The target is the ATP-dependent Clp protease proteolytic subunit from an unclassified Chloroflexota bacterium.

Target sequence: MGEDVRAGLLRRRLVLLDRRIDGMAANAAIAQLLLLDGQDPQAEIRVVVNAAGGELTAGLGLHDVMRRCAAPVSTVCFGEAGGVAALALSGGSRGRRFMSVGARVRLELGRVERGDARVAELTEWARELEALTFRFARALAEDCGRHVEEVEHDLHAGRALDAAGAVRYGIVDAVLEGREPLT

Starting minibinder: MKKKKLRKLIPKYMTWRRVVKQLAEEIEELEKKGEEDSEEFKEKIEQLKKAIGELEKIYEEIEEEKKKQ

Folding the sequences together gives this model.
Amino acid sequence: MGEDVRAGLLRRRLVLLDRRIDGMAANAAIAQLLLLDGQDPQAEIRVVVNAAGGELTAGLGLHDVMRRCAAPVSTVCFGEAGGVAALALSGGSRGRRFMSVGARVRLELGRVERGDARVAELTEWARELEALTFRFARALAEDCGRHVEEVEHDLHAGRALDAAGAVRYGIVDAVLEGREPLT
Amino acid sequence: MKKKKLRKLIPKYMTWRRVVKQLAEEIEELEKKGEEDSEEFKEKIEQLKKAIGELEKIYEEIEEEKKKQ
């Protein structure tokens, strides 16, 4: 997607998460959120999600900023929201989280890659595995109103949810009818 | 079938993850005390390596079960 289109979306207070949420994608979205929130902290910002996943640290950082905006943040998923993209979707303001009837959510953690067998790298890997996994599961559990142990299990299992399932799980608040405006 | 195996494997994985974390913390505490040359430190390192091996083994079992979906 070109910069001209993203600028047009920003004028409409729309932030698009349309690719893997790596550090660059997360930082761009964070900058957009901070800009929009600073311009008008009372007007809704809408985050549109269509992403298969991303990096835990990047996704957690984006989620943190979404929750700290003064402006209400709505989220809507078209296509899919996997891994930390599901966290971005659930991180919208209460009552303002939506998805289309055909969209899918995948609760999955992904692998935390292990480095060399050297002791320092093993202990660092062990800490990161636990810390990032716990932070992700806890943030998602809070957004969904569920126990963290249940959410951890579902993340490891790779649980897939259709739109109705995502509402029941607490990822989103409602399924969109086909003619609802994005603005 | 597949859900039944995952219901046993995933808690086992999570238990081993906690064991790995605890061993890493204990190793870090020994480092803070300057006991890197101690027999306890060396034993904890070996325990950590074995626990990571068990964790990875269970992870692969979980991934295999997920492919049967």

All structures and binding effects here are computed, and none has been measured.

The first step, R17F, is expected to hurt badly. In the parent, the best design so far, R17 on the binder's first helix lies against the target's L129 and forms a salt bridge with its E130. Phenylalanine offers a nonpolar surface but no charge, which may be why the variant has no reliable binding pose. The starting design stays.

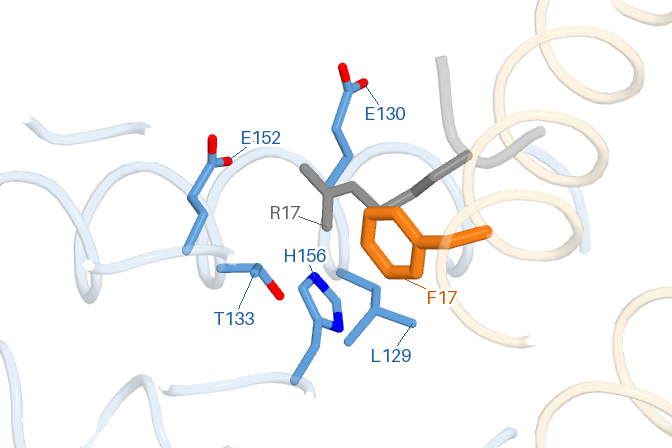
R17F near the target's L129, E130 and E152, with the old side chain in gray, the new one in orange and target residues in blue. These views use one predicted model apiece and draw its polar contacts as dashes; the text follows the consensus of the predictions, so the two can differ.

E28K/Y59K/K66Y is also expected to hurt a great deal, and is dropped. The binder's E28 pairs with the target's R127, Y59 rests on the target's R111, and K66 has no stable partner. The variant cannot be placed with confidence. Putting lysines beside two arginines could cause repulsion, though no single substitution can be blamed.

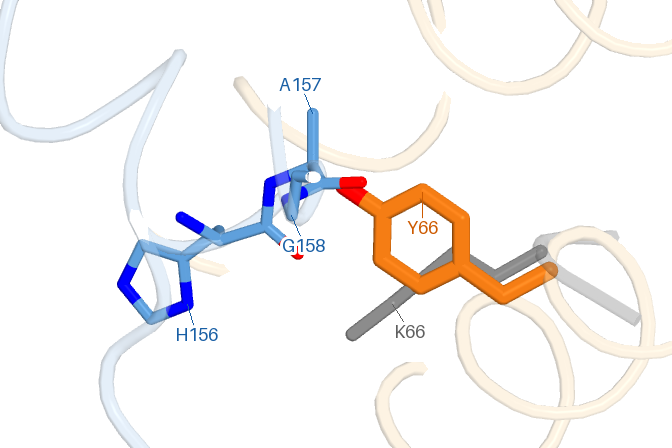
K66Y, overlaid on the parent's pose, near the target's H156, A157 and G158.

With K21I/I27V/E56R, the change is again expected to hurt severely, so the parent stands. The binder's K21 and I27 touch the target's E130 and T123, while E56, on the second helix, forms a salt bridge with the target's R114. No dependable pose remains. The charge reversal at 56 is a plausible cause, but it is not tested alone.

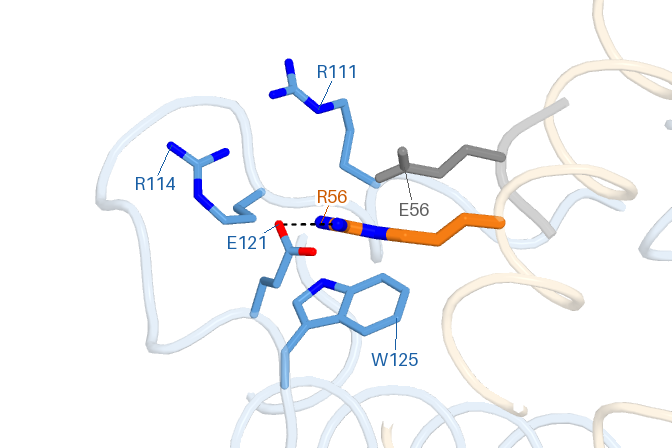
E56R beside the target's R111 and R114.

E56D is expected to help, and becomes the parent. Glutamate paired only with the target's R114, whereas aspartate pairs with both R111 and R114. The shorter side chain seems to hold its negative charge where the two arginines can share it. That apparently outweighs two losses: the binder's E60 gives up its salt bridge to R111, and I52 its contact with R114.

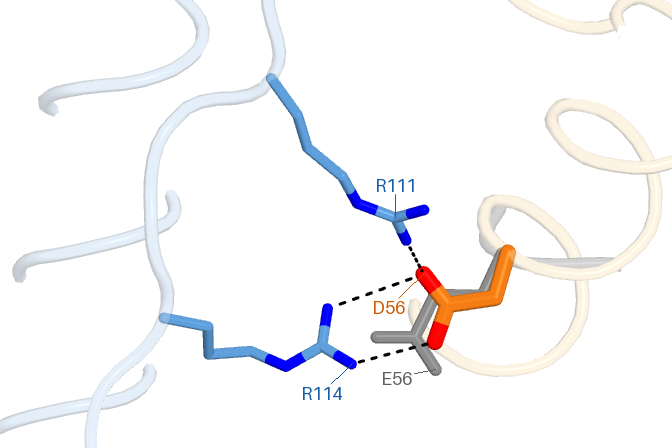
E56D with the target's R111 and R114.

Next comes K49I, which is expected to hurt and is not kept. The binder's K49 lies against the target's L122, but isoleucine only grazes it. Lysine's long carbon chain probably supplies a reach that the branched residue lacks. The return of the salt bridge between the binder's E60 and the target's R111 does not compensate.

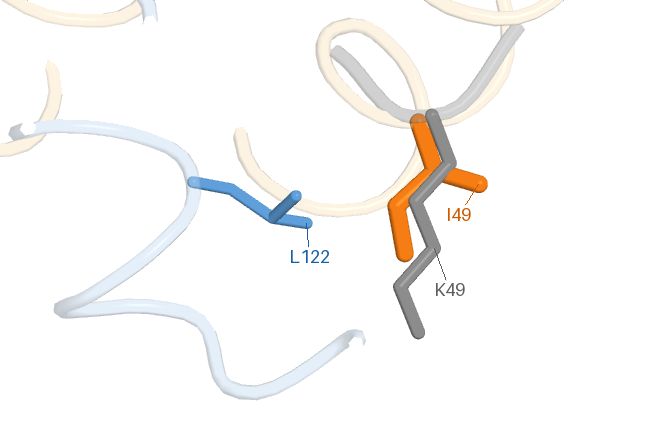
K49I next to the target's L122.

R17L/A24S is expected to hurt heavily. In this parent, the binder's R17 touches the target's L129 and T133, forms salt bridges with E130 and E152, and hydrogen-bonds to H156. Leucine can make none of those polar links, and serine adds a hydroxyl where the binder's A24 meets the target's T123. Either could contribute to the lack of a credible pose, and both are discarded.

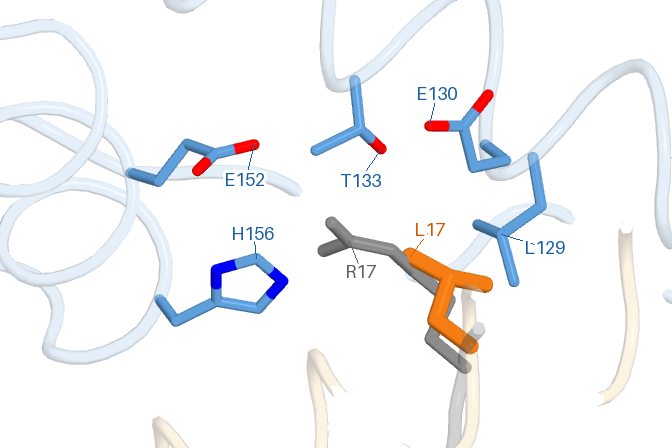
R17L among the target's L129, E130, T133, E152 and H156.

The pair I10V/M14I is expected to help and is carried forward. On the binder's first helix, position 10 still touches the target's H153, H156 and A157, and position 14 still touches E152 and H156. The binder's E60 also regains its salt bridge with the target's R111. Compact, branched side chains may fit this patch more neatly, but the nearly unchanged contacts do not settle why the pair works.

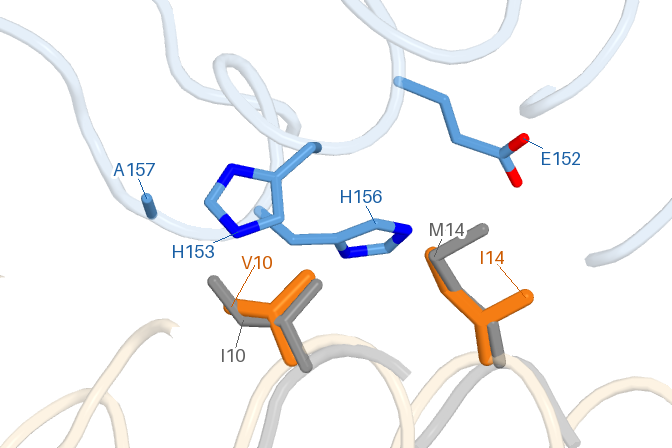
I10V and M14I against the target's E152, H153, H156 and A157.

I14R is expected to hurt sharply, and isoleucine stays. Arginine keeps the contact with the target's H156 but loses E152, despite their opposite charges. The binder shifts: its Y13 and R17 reach the target's L109, while V10 leaves H153 and H156, and Y13 leaves H156. A long, charged side chain seems hard to accommodate here.

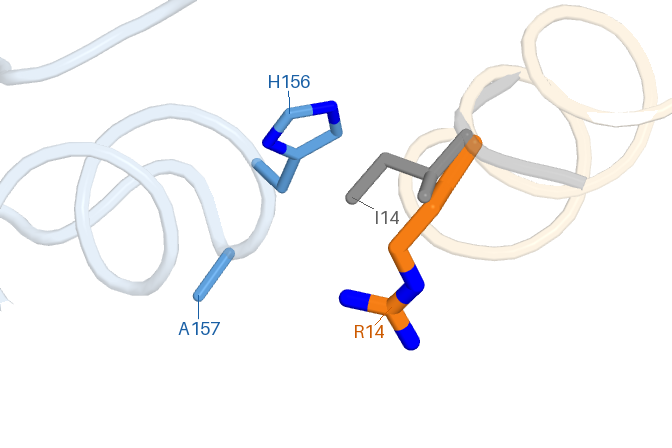
I14R near the target's H156 and A157, with the parent overlaid on the new pose.

V10I/V20S/E28I is expected to hurt greatly, leaving the parent in place. It enlarges the residue facing the target's H153, H156 and A157, puts a polar group against A126, and removes the acid that pairs with R127. No trustworthy pose emerges. Earlier parents did dock with I10, so suspicion leans toward the other two substitutions.

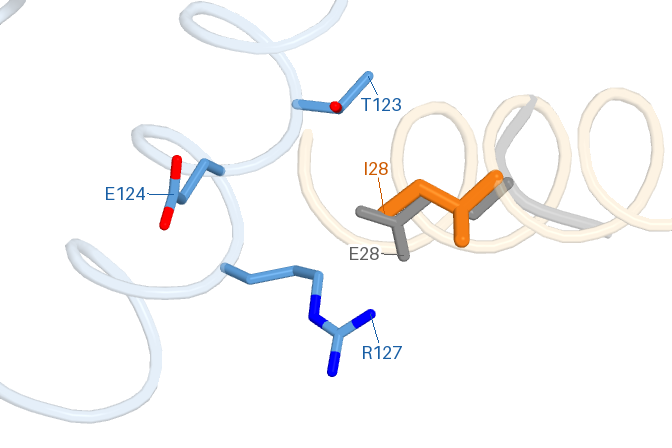
E28I, overlaid on the parent's pose, near the target's T123, E124 and R127.

P11D/R17K is expected to hurt, though more moderately, and is set aside. The binder's P11 had no lasting contact, and aspartate merely brushes the target's H153. Lysine at 17 keeps the target's L129, both salt bridges and the hydrogen bond to H156, and trades packing on T133 for a hydrogen bond. Positive charge may be what preserves a pose here, unlike with phenylalanine or leucine. The decline could come from either substitution.

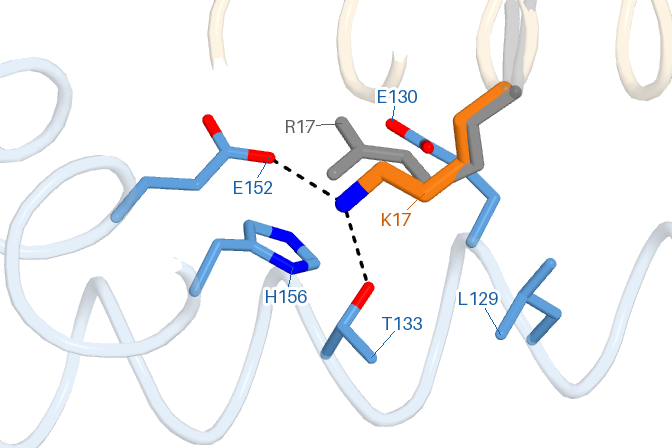
R17K among the target's L129, E130, T133, E152 and H156.

As for I14H, it is expected to hurt a lot and is rejected. Like arginine, histidine keeps the target's H156 but loses E152. The pose moves, again pulling the binder's V10 off H153 and H156 and its Y13 off H156, and new contacts elsewhere do not make up for it. Since methionine and isoleucine both hold the pose, position 14 appears to prefer a nonpolar side chain.

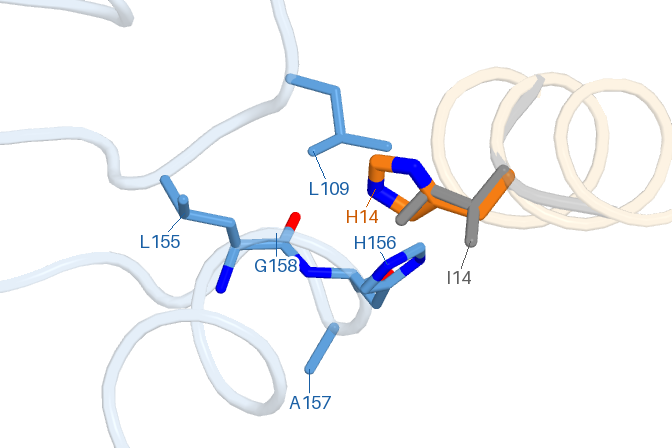
I14H near the target's L109, H156 and A157, with the parent overlaid on the new pose.

V10L is expected to hurt substantially, so valine remains. Valine sits against the target's H153, H156 and A157, while leucine only skims A157 and G158. As the binder shifts, its Y13 loses the target's H156, and I14 and R17 lose their links to E152. Shape probably matters: valine and isoleucine branch next to the backbone, whereas leucine carries its bulk farther out.

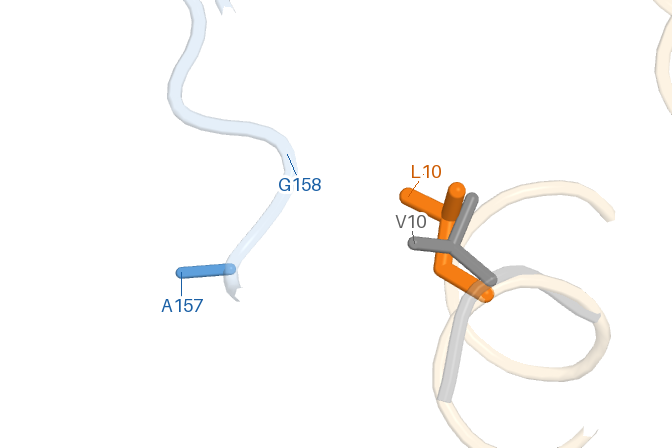
V10L near the target's A157 and G158, with the parent overlaid on the new pose.

Y13F/K21H/K66N is expected to make little difference, and is not adopted. The binder's F13 still meets the target's H156, and H21 still meets E130, suggesting that neither the tyrosine hydroxyl nor the lysine charge is essential. N66 replaces packing on the target's A157 with a hydrogen bond to its backbone. Elsewhere, the binder's I14 loses the target's E152 and E60 loses R111, so small gains and losses may cancel.

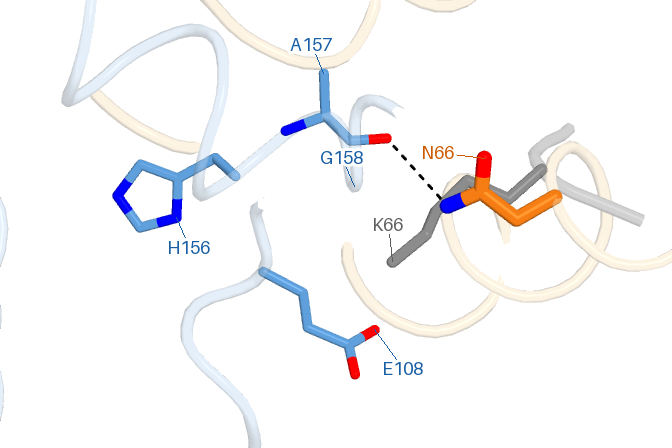
K66N near the target's E108, H156, A157 and G158.

R7S is likewise expected to be about neutral, and the parent is retained. Both side chains make only glancing contact with the target's H153, as fits a position at the rim of the interface. A new contact between the binder's L55 and the target's W125 brings no clear benefit.

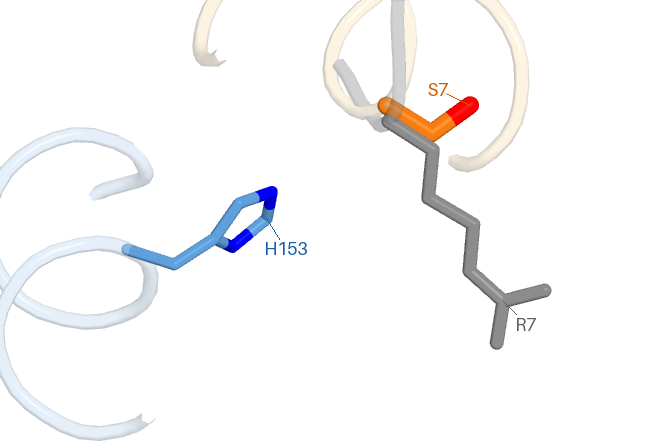
R7S beside the target's H153.

V20A/E25S/Y59W is expected to help, and gives the new parent. The binder's W59 covers the target's G110 as well as R111, plausibly because its broad ring suits a flat stretch of backbone beside an arginine. A20 has less contact with the target's A126 than valine did, and position 25 stays unengaged. The binder also gains a salt bridge from R18 to E152 and packing from R17 to E130 and L48 to L122, while losing the E28 contact with T123 and the E60 bridge to R111. The credit cannot be divided among the three substitutions.

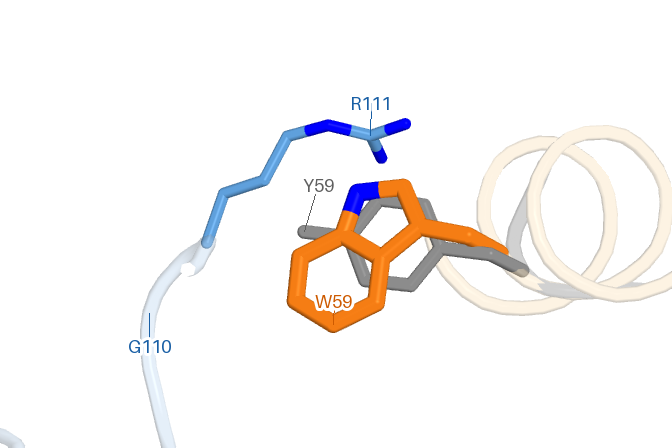
Y59W against the target's G110 and R111.

A24F is expected to hurt drastically and is dropped. The binder's A24 sits directly against the target's T123, and with phenylalanine there is no convincing pose. There is probably no room for a ring where the helices approach so closely.

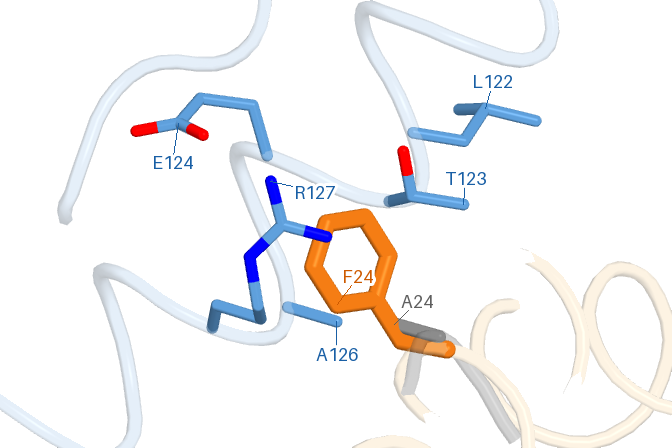
A24F, overlaid on the parent's pose, near the target's L122, T123, A126 and R127.

Y13F/R18E/A20L is expected to hurt badly too, and is not kept. The binder's Y13 rests on the target's H156, R18 pairs with E152, and A20 lightly touches A126. The variant has no reliable pose. F13 was tolerated in an earlier combination, so likelier causes are repulsion between the new glutamate and E152, or leucine crowding A126.

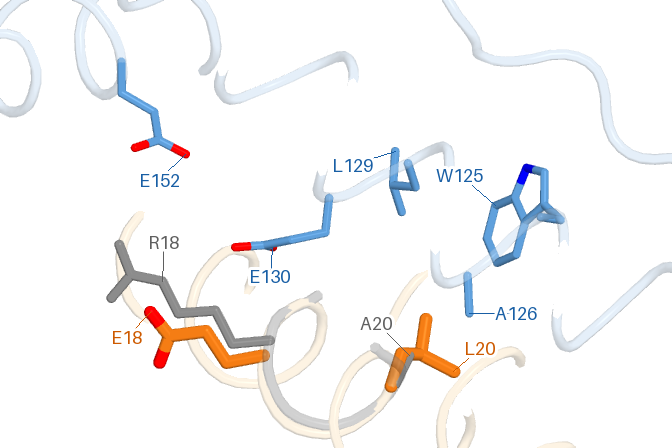
A20L and R18E near the target's A126, L129, E130 and E152.

The best design carries I10V/M14I/V20A/E25S/E56D/Y59W. It has a confidently modelled interface and is predicted to bind far better than the start.

Final sequence: MKKKKLRKLVPKYITWRRVAKQLASEIEELEKKGEEDSEEFKEKIEQLKKAIGELDKIWEEIEEEKKKQ

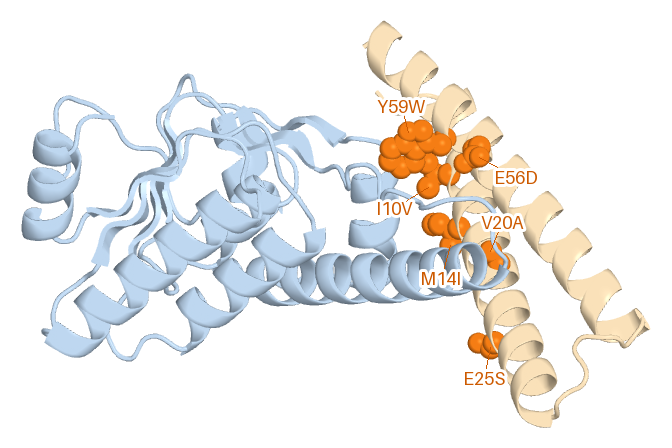
The final complex, with the target in pale blue, the binder in pale orange and the changed side chains as orange spheres.

For this target, the predictions favor a binder whose charges complement the surface. That means arginine at 17 facing the target's E130 and E152, with R18 alongside, and acids facing its arginines: D56 for R111 and R114, and E28 for R127. Around the target's H153, H156 and A157, they favor compact nonpolar residues, V10 and I14, together with an aromatic ring at 13. Positions 20 and 24 appear to need small nonpolar side chains against the target's A126 and T123. On the second helix, I45, L48, the long chain of K49, I52 and L55 cover the target's V119, L122 and W125, and a broad ring at 59 lies over G110 and R111.

The predictions argue against losing the charge at 17, leucine at 10, arginine or histidine at 14, bulk at 24 and isoleucine at 49. Reversing the charge at 18, 28 or 56 also looks risky, although those substitutions appear only in combination with others.